A nanobody against a DUF1934 domain-containing protein

The starting design is a 116-residue nanobody that rests all three CDR loops and part of its framework on the strands and loops of its target, a DUF1934 domain-containing protein from Oscillospiraceae. Nothing here is measured in the laboratory: structures and binding effects alike are a model's predictions.

Target: MEKQVFINIEGSHSGPEDSYSSQTNTQGVLRLLENGYELSYEEPDDELKGCVTTLLIEDGGLVTMTRDGAYTTQMVMERGQRHVCHYATPFGDMLLGIFAKKVESSVTEDGGELLLHYTIDVNADLASSNELKITVSGQ

Starting design: EVQLVESGGGLVQAGGSLRLSCAASGSIPSYLERGWYRQAPGKQRVVVASITSGGSTDYSNSVKGRFTISRDNAKNTVYLQMNSLKPEDTAVYYCWLFSPKLVLYWGQGTQVTVSS

Structure prediction before any mutation:
């Protein structure tokens, strides 16, 4: 099963000195899978033009973000675990550590919310703390 | 959005020094990592130096011990101090900034020419 959906992404990003907030409204595709849901959308931000982002939301609480395009990655978010992520950019790969504090989903075929609280480190240096709220609704 | 402006390039004799600056302006004051890469004529670009928001630095082997990356976060500026310059360091130097949105920004570059 595959549905066209509206997607709202609210982000809060805190670094050592300052913070940054964002909000994105876009459209994408929600797919029912055997063990979860898949949410995919073309990145609307001009700086990510041509990238497709996919969120695999597994029933067990694992969320994998893949991005394909000029920026390419597979970023695994698992509560209480640090995962290493290779983030390919136009200038080469970056090695990021992702530690998830919260991975919570109410997403069903009818929509819902995905809450992600995680930290990013660069070369084991904590670089940011992030909170994302992703809201999926029917068209 | 985020704009990066390099300065400090020029012509210098081998063994000399230059200091490059890269000022960031716009609506994003924070970063995950900043750095410098260079591209010589007919060659691929090469990352030269980087600094994380937490302050950790990294250098390519060709510049270790000669180049130093530093920052002044109050001025939204990163620097590349280049000492003991060699003709092989001749290139266009670009700064870059990796944002919390996981987007990479770069400047228009500044020319460094090292004569023998």
């Amino acid at each position: 099963m595959e549905k066209q959906v509206f997607i709202n992404i609210e982000g809060s990003h805190s670094g050592p000195e300052d913070s940054y907030s964002s909000q994105t409204n876009t459209q994408g595709v929600l797919r029912l899978l055997e063990n979860g849901y898949e949410l995919s959308y073309e990145e609307p931000d001009d700086e990510l033009k041509g990238c497709v982002t996919t969120l695999l939301i597994e029933d067990g609480g694992l969320v994998t973000m893949t991005r394909d395009g000029a920026y390419t990655t597979q970023m695994v978010m698992e509560r209480g675990q640090r995962h290493v992520c290779h983030y390919a950019t136009p200038f080469g790969d970056m090695l990021l550590g992702i530690f998830a504090k919260k991975v919570e989903s109410s997403v069903t075929e009818d929509g819902g919310e995905l809450l992600l609280h995680y930290t990013i480190d660069v070369n084991a240096d904590l670089a940011s703390s992030n909170e994302l709220k992703i809201t999926v609704s029917g068209q | 959005e985020v704009q990066l402006v390099e300065s400090g390039g020029g012509l210098v004799q081998a063994g000399g020094s230059l200091r490059l600056s890269c000022a960031a302006s716009g609506s994003i004051p924070s970063y995950l990592e900043r750095g410098w890469y260079r591209q010589a004529p007919g060659k691929q670009r090469v990352v030269v130096a980087s600094i994380t928001s937490g302050g950790s630095t990294d250098y390519s082997n060709s510049v270790k011990g000669r180049f130093t990356i530093s920052r002044d976060n109050a001025k939204n500026t990163v620097y590349l101090q280049m000492n003991s310059l060699k003709p092989e360091d001749t290139a266009v130097y670009y700064c870059w900034l990796f944002s919390p949105k996981l987007v990479l920004y770069w400047g228009q570059g500044t020319q460094v020419t090292v004569s023998s």

Numbering is sequential along each chain, with no antibody scheme. CDR1 lies against target Tyr20, Ile120 and Ala127, while CDR2 hydrogen-bonds to target Asp125. CDR3 covers the target's hydrophobic Tyr87, Met94 and Leu96 and reaches its acidic Asp45 and Glu47. Framework side chains gather around target Phe91.

What does L102V in CDR3 do to this design? It is predicted to diminish binding sharply. The binder's Leu102 rests against target Tyr87 and hydrogen-bonds to it through the backbone, whereas the variant has no reliable placement. Valine is shorter and branches nearer the backbone, so it may fill this space poorly.

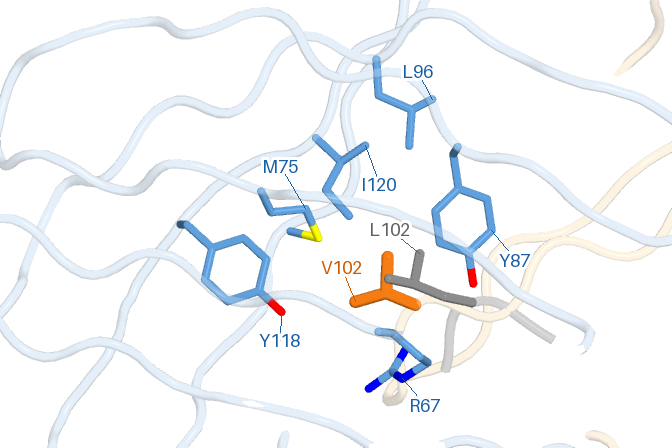
L102V is shown near target Tyr87, Met75 and Leu96, with the old side chain gray, the new one orange and target residues blue. Throughout, dashed lines are the polar contacts of just the one model drawn; the description keeps to bonds found in a majority of the models.

How does S56G/V103G, in CDR2 and CDR3, fare? This step brings a large predicted loss. Binder Ser56 hydrogen-bonds to target Asp125, and binder Val103 lies against target Glu47 and Leu48. Glycine removes both side chains and may loosen the loops, but no dependable complex emerges, and neither change can be blamed alone.

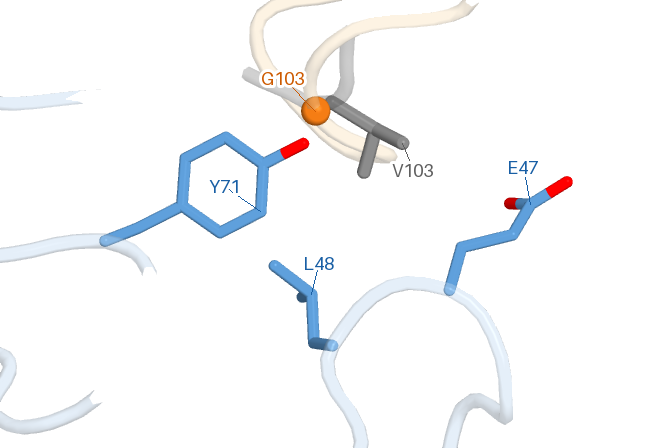
V103G is overlaid on the earlier pose beside target Glu47, Leu48 and Tyr71.

What about T52D/L104V, in the same two loops? Predicted binding is reduced, and the binder's position becomes uncertain. Its Thr52 touches target Val122 and hydrogen-bonds to target Asp125, which an aspartate might repel. Its Leu104 meets the target's Tyr71 and Phe91, which valine might struggle to reach. Either change could be responsible.

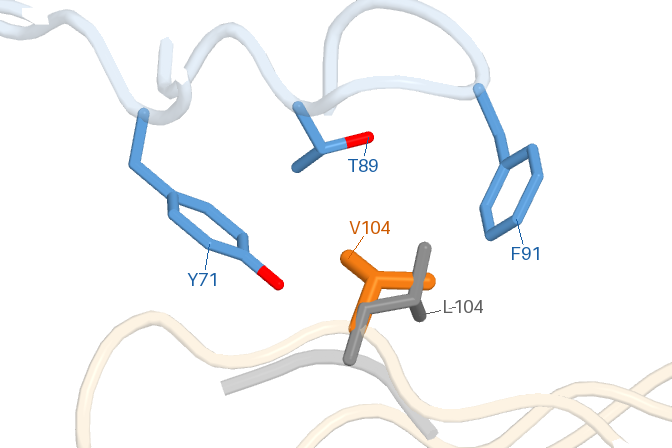
L104V is overlaid on the earlier pose near target Tyr71, Thr89 and Phe91.

What follows from G54R in CDR2? Predicted binding is greatly reduced. The binder's Gly54 only grazes target Asp125, and the variant cannot be placed with confidence. So faint a contact does not explain the loss, though this version of the loop may depend on glycine's flexibility.

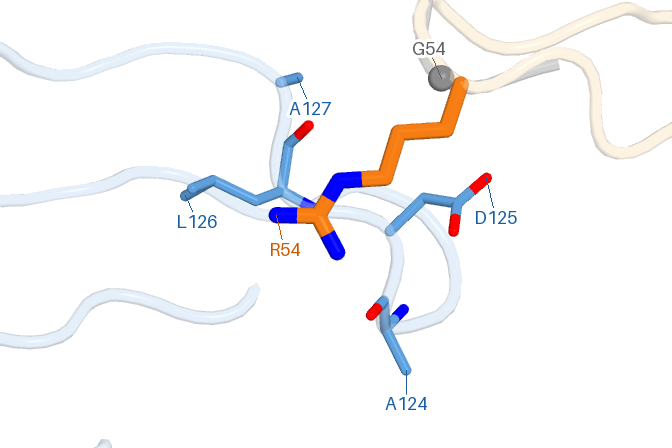
G54R is superimposed on the earlier pose near target Asp125 and Leu126.

And S53A, one position earlier? It too gives a large predicted loss, with no trustworthy pose. Binder Ser53 sits against target Pro16. Alanine lacks only the hydroxyl, which suggests that a polar group matters here, although the serine shows no hydrogen bond to the target.

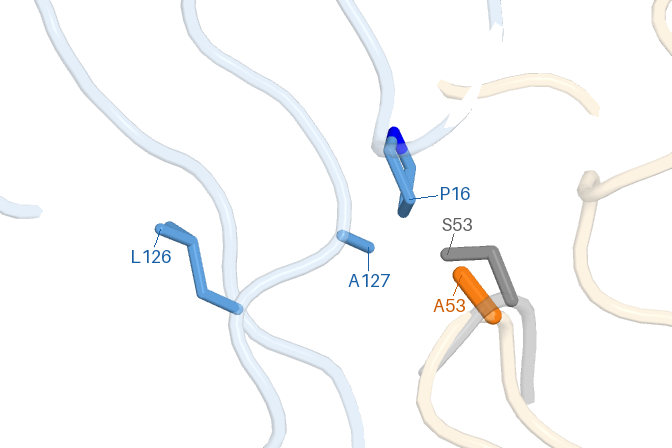
S53A is superimposed on the earlier pose beside target Pro16, Leu126 and Ala127.

What happens with S30V/S53N, in CDR1 and CDR2? The pair is predicted to boost binding and replaces the starting design as the current lead. Where the binder's Ser30 hardly reaches target Tyr20, Val30 nestles against target Ser14, Asp18, Ser19 and Tyr20. The binder's Asn53 keeps the contact with target Pro16 and adds a hydrogen bond to the backbone of target Ala127, as its longer polar side chain allows. Either or both may contribute, despite a lost hydrogen bond between binder Asn73 and target Glu17.

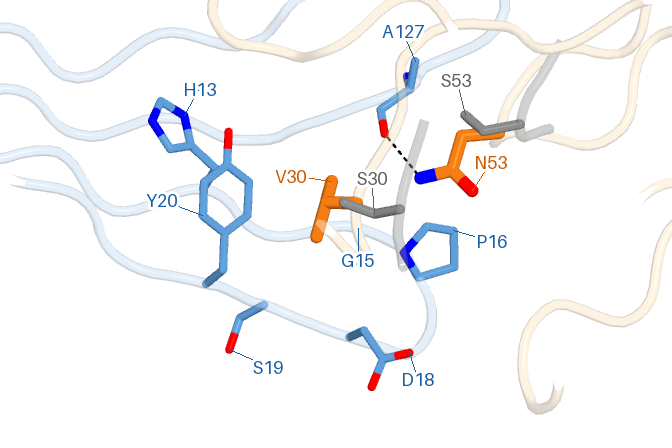
S30V/S53N appears with target Pro16, Asp18, Ser19, Tyr20 and Ala127.

How does G54R behave on this new background? Predicted binding is essentially unchanged, so glycine stays. The arginine spreads over target Pro16, Asp125 and Leu126 and hydrogen-bonds to that leucine's backbone, where glycine makes only glancing contact. Extra contacts need not bring a gain, and the cost of a change can depend on its neighbours.

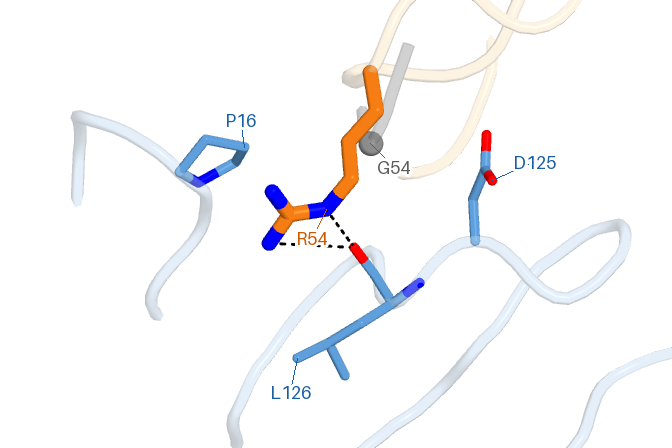
G54R is shown with target Pro16, Asp125 and Leu126.

What is the effect of Y31F in CDR1? It leaves predicted binding about level and is not kept. Either ring merely brushes target Ala127, so the tyrosine hydroxyl seems to do little at the interface.

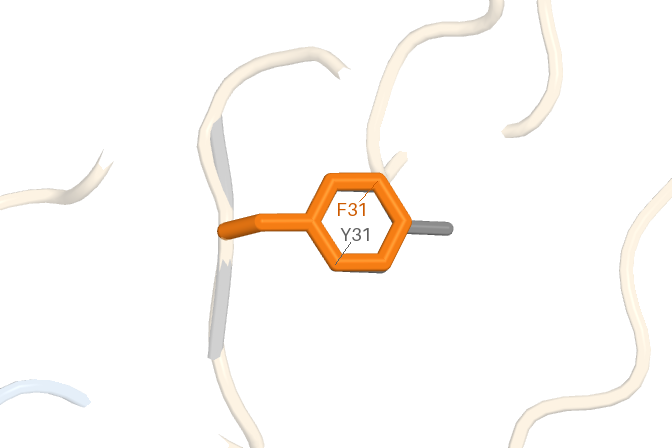
Y31F is shown with no target residue near enough to draw.

Where does P29K, also in CDR1, take the design? It yields a predicted gain and joins the current lead. Binder Pro29 touches target Tyr20; lysine keeps that contact and adds target Asp18, while binder Val30 picks up target Gly15. A flexible, positive side chain plausibly suits this acidic loop, though no salt bridge appears.

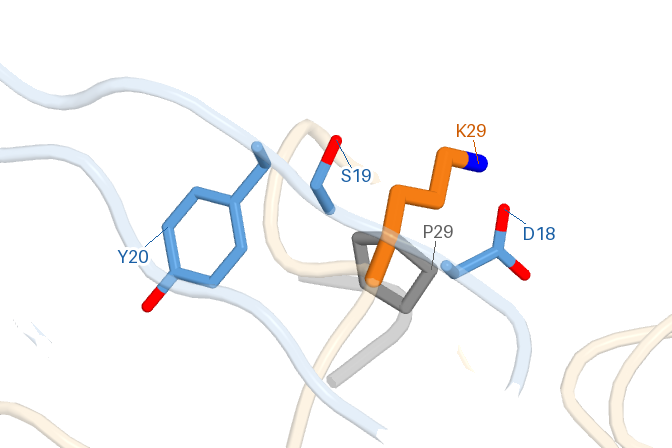
P29K is shown beside target Asp18, Ser19 and Tyr20.

What comes of L32H/P100L, in CDR1 and CDR3? The step is predicted to diminish binding severely. Binder Leu32 lies on target Ile120 and Ala127, and binder Pro100 on target His13, Tyr20 and Ser128. Histidine may be too polar for the first site, and losing proline may relax CDR3, but the variant's pose is unreliable and the two effects cannot be separated.

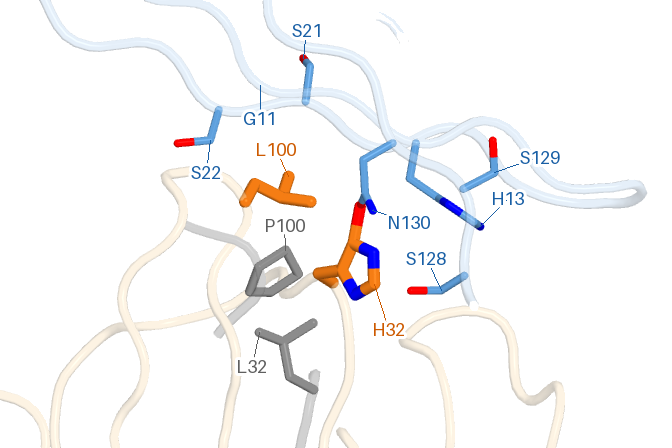
L32H/P100L appears near target His13, Ser128 and Asn130.

How does F98L in CDR3 compare with the current lead? Predicted binding is improved, and the change is carried forward. Leucine meets the same target residues as phenylalanine: Tyr87, Met94 and Leu96. Among other shifts, binder Trp96 now reaches target Met94, while binder Ile28 and Pro100 leave target Tyr20. The smaller hydrophobic side chain may let the surfaces settle together more comfortably.

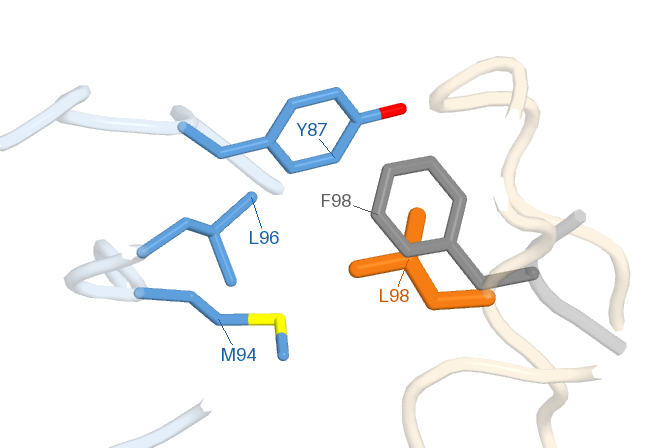
F98L is shown against target Tyr87, Met94 and Leu96.

What does L32E/L98R do in CDR1 and CDR3? It produces a heavy predicted loss, with no credible docking. The binder's Leu32 covers target Ile120 and Ala127, and its Leu98 covers the patch around target Met94. Burying charges on these nonpolar surfaces is probably costly, though neither change is tested alone.

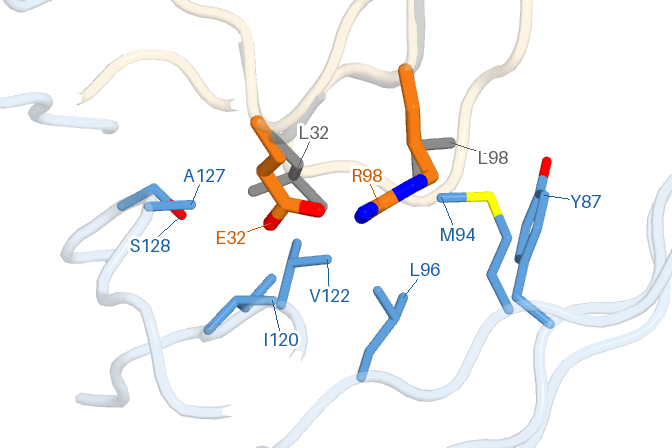
L32E/L98R is overlaid on the earlier pose near target Tyr87, Met94, Leu96, Ile120 and Ala127.

What about S99K in CDR3? Predicted binding holds roughly steady, and serine remains. The serine has no lasting target contact, whereas lysine forms a salt bridge with target Glu47; meanwhile binder Leu102 loses touch with target Thr73. The charge pair may only just repay the cost of shedding water.

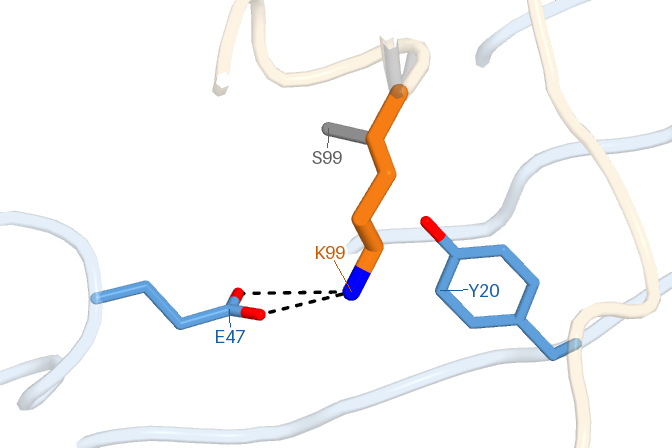
S99K is shown with target Tyr20 and Glu47.

How does K101R, further along CDR3, turn out? There is no clear predicted gain or loss, so lysine stays. Both residues make a backbone hydrogen bond to target Arg67. Arginine trades contact with target His13 for a salt bridge to target Asp45, and binder Asn53 slips off target Pro16, so the effects may cancel.

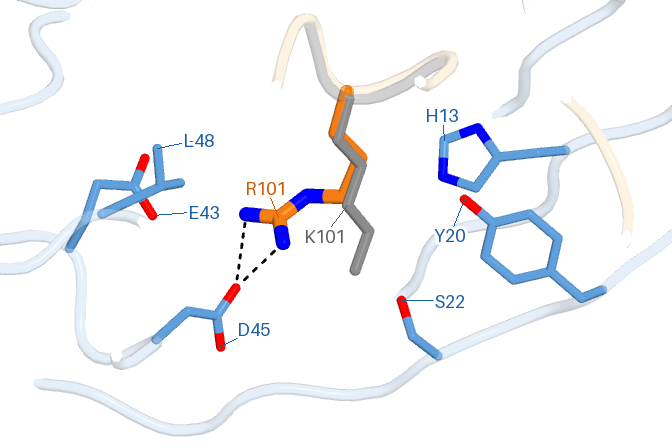
K101R appears near target His13, Tyr20 and Asp45.

What results from L98R/P100D, both in CDR3? Predicted binding is drastically reduced, leaving no well-defined complex. The step replaces the leucine on the target's Tyr87, Met94 and Leu96 and the proline against its His13 and Ser128. Both variants carrying Arg98 fare badly, consistent with a patch that disfavors charge, but each has a second change that could be at fault.

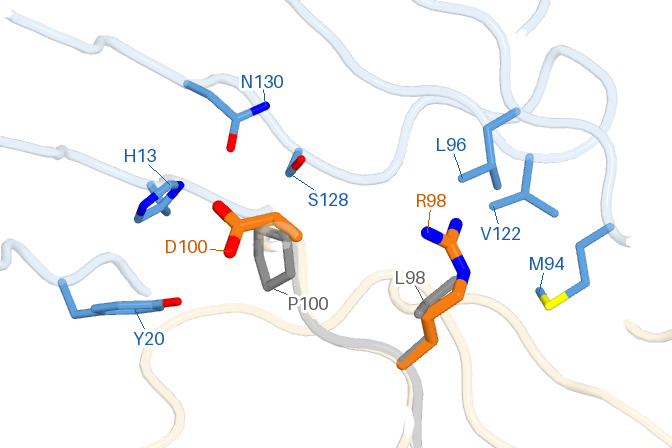
L98R/P100D is superimposed on the earlier pose near target His13, Met94, Leu96 and Ser128.

What does S56I do in CDR2? Predicted binding is much the same, and the change is set aside. Isoleucine still leans on target Asp125 but lacks the serine's hydrogen bonds to it. Those bonds appear dispensable, or else the bulkier side chain compensates for them.

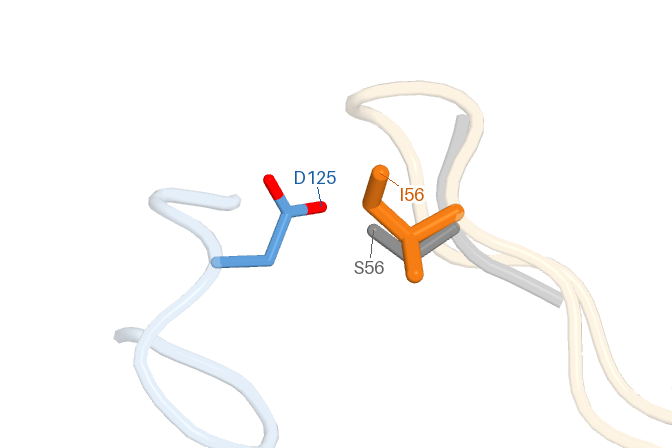
S56I is shown beside target Asp125.

The best design carries P29K/S30V/S53N/F98L, with a confidently modelled interface and a large predicted gain over the start.

Final design: EVQLVESGGGLVQAGGSLRLSCAASGSIKVYLERGWYRQAPGKQRVVVASITNGGSTDYSNSVKGRFTISRDNAKNTVYLQMNSLKPEDTAVYYCWLLSPKLVLYWGQGTQVTVSS

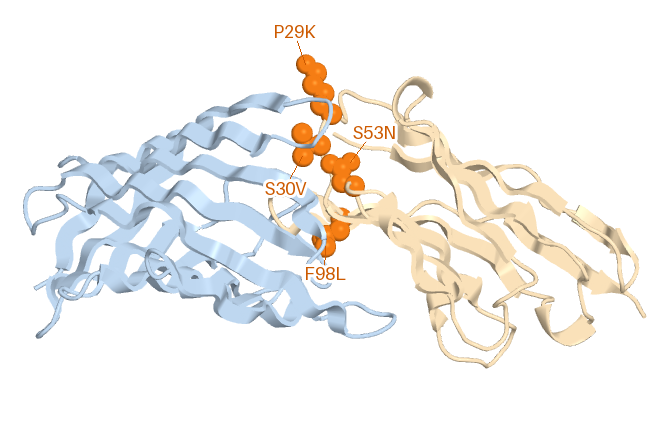
The whole final complex is shown with the target pale blue, the binder pale orange and the side chains changed by P29K/S30V/S53N/F98L as orange spheres.

Against this target, the predictions favor a hydrophobic centre with carefully sized side chains. Around target Tyr87 and Leu96, the binder does better with leucine than phenylalanine at 98, and with leucine than valine at 102. Its Leu32 covers target Ile120, its Val103 meets target Leu48, and its Tyr37, Trp96 and Leu104 surround target Phe91.

At the edges, they favor binder Lys29 near target Asp18, and the pairing of binder Val30, on target Tyr20, with binder Asn53, bonded to the backbone of target Ala127. Binder Thr52 keeps its hydrogen bond to target Asp125, while binder positions 31 and 56 tolerate the substitutions tried, and new salt bridges from 99 or 101 bring no predicted benefit. The predictions argue against alanine at binder position 53 and show that arginine at 54 depends on its setting. More tentatively, since these changes come in pairs, they discourage polar or charged side chains at 32 and 98, aspartate at 52, shorter side chains at 103 and 104, and replacing the binder's Pro100.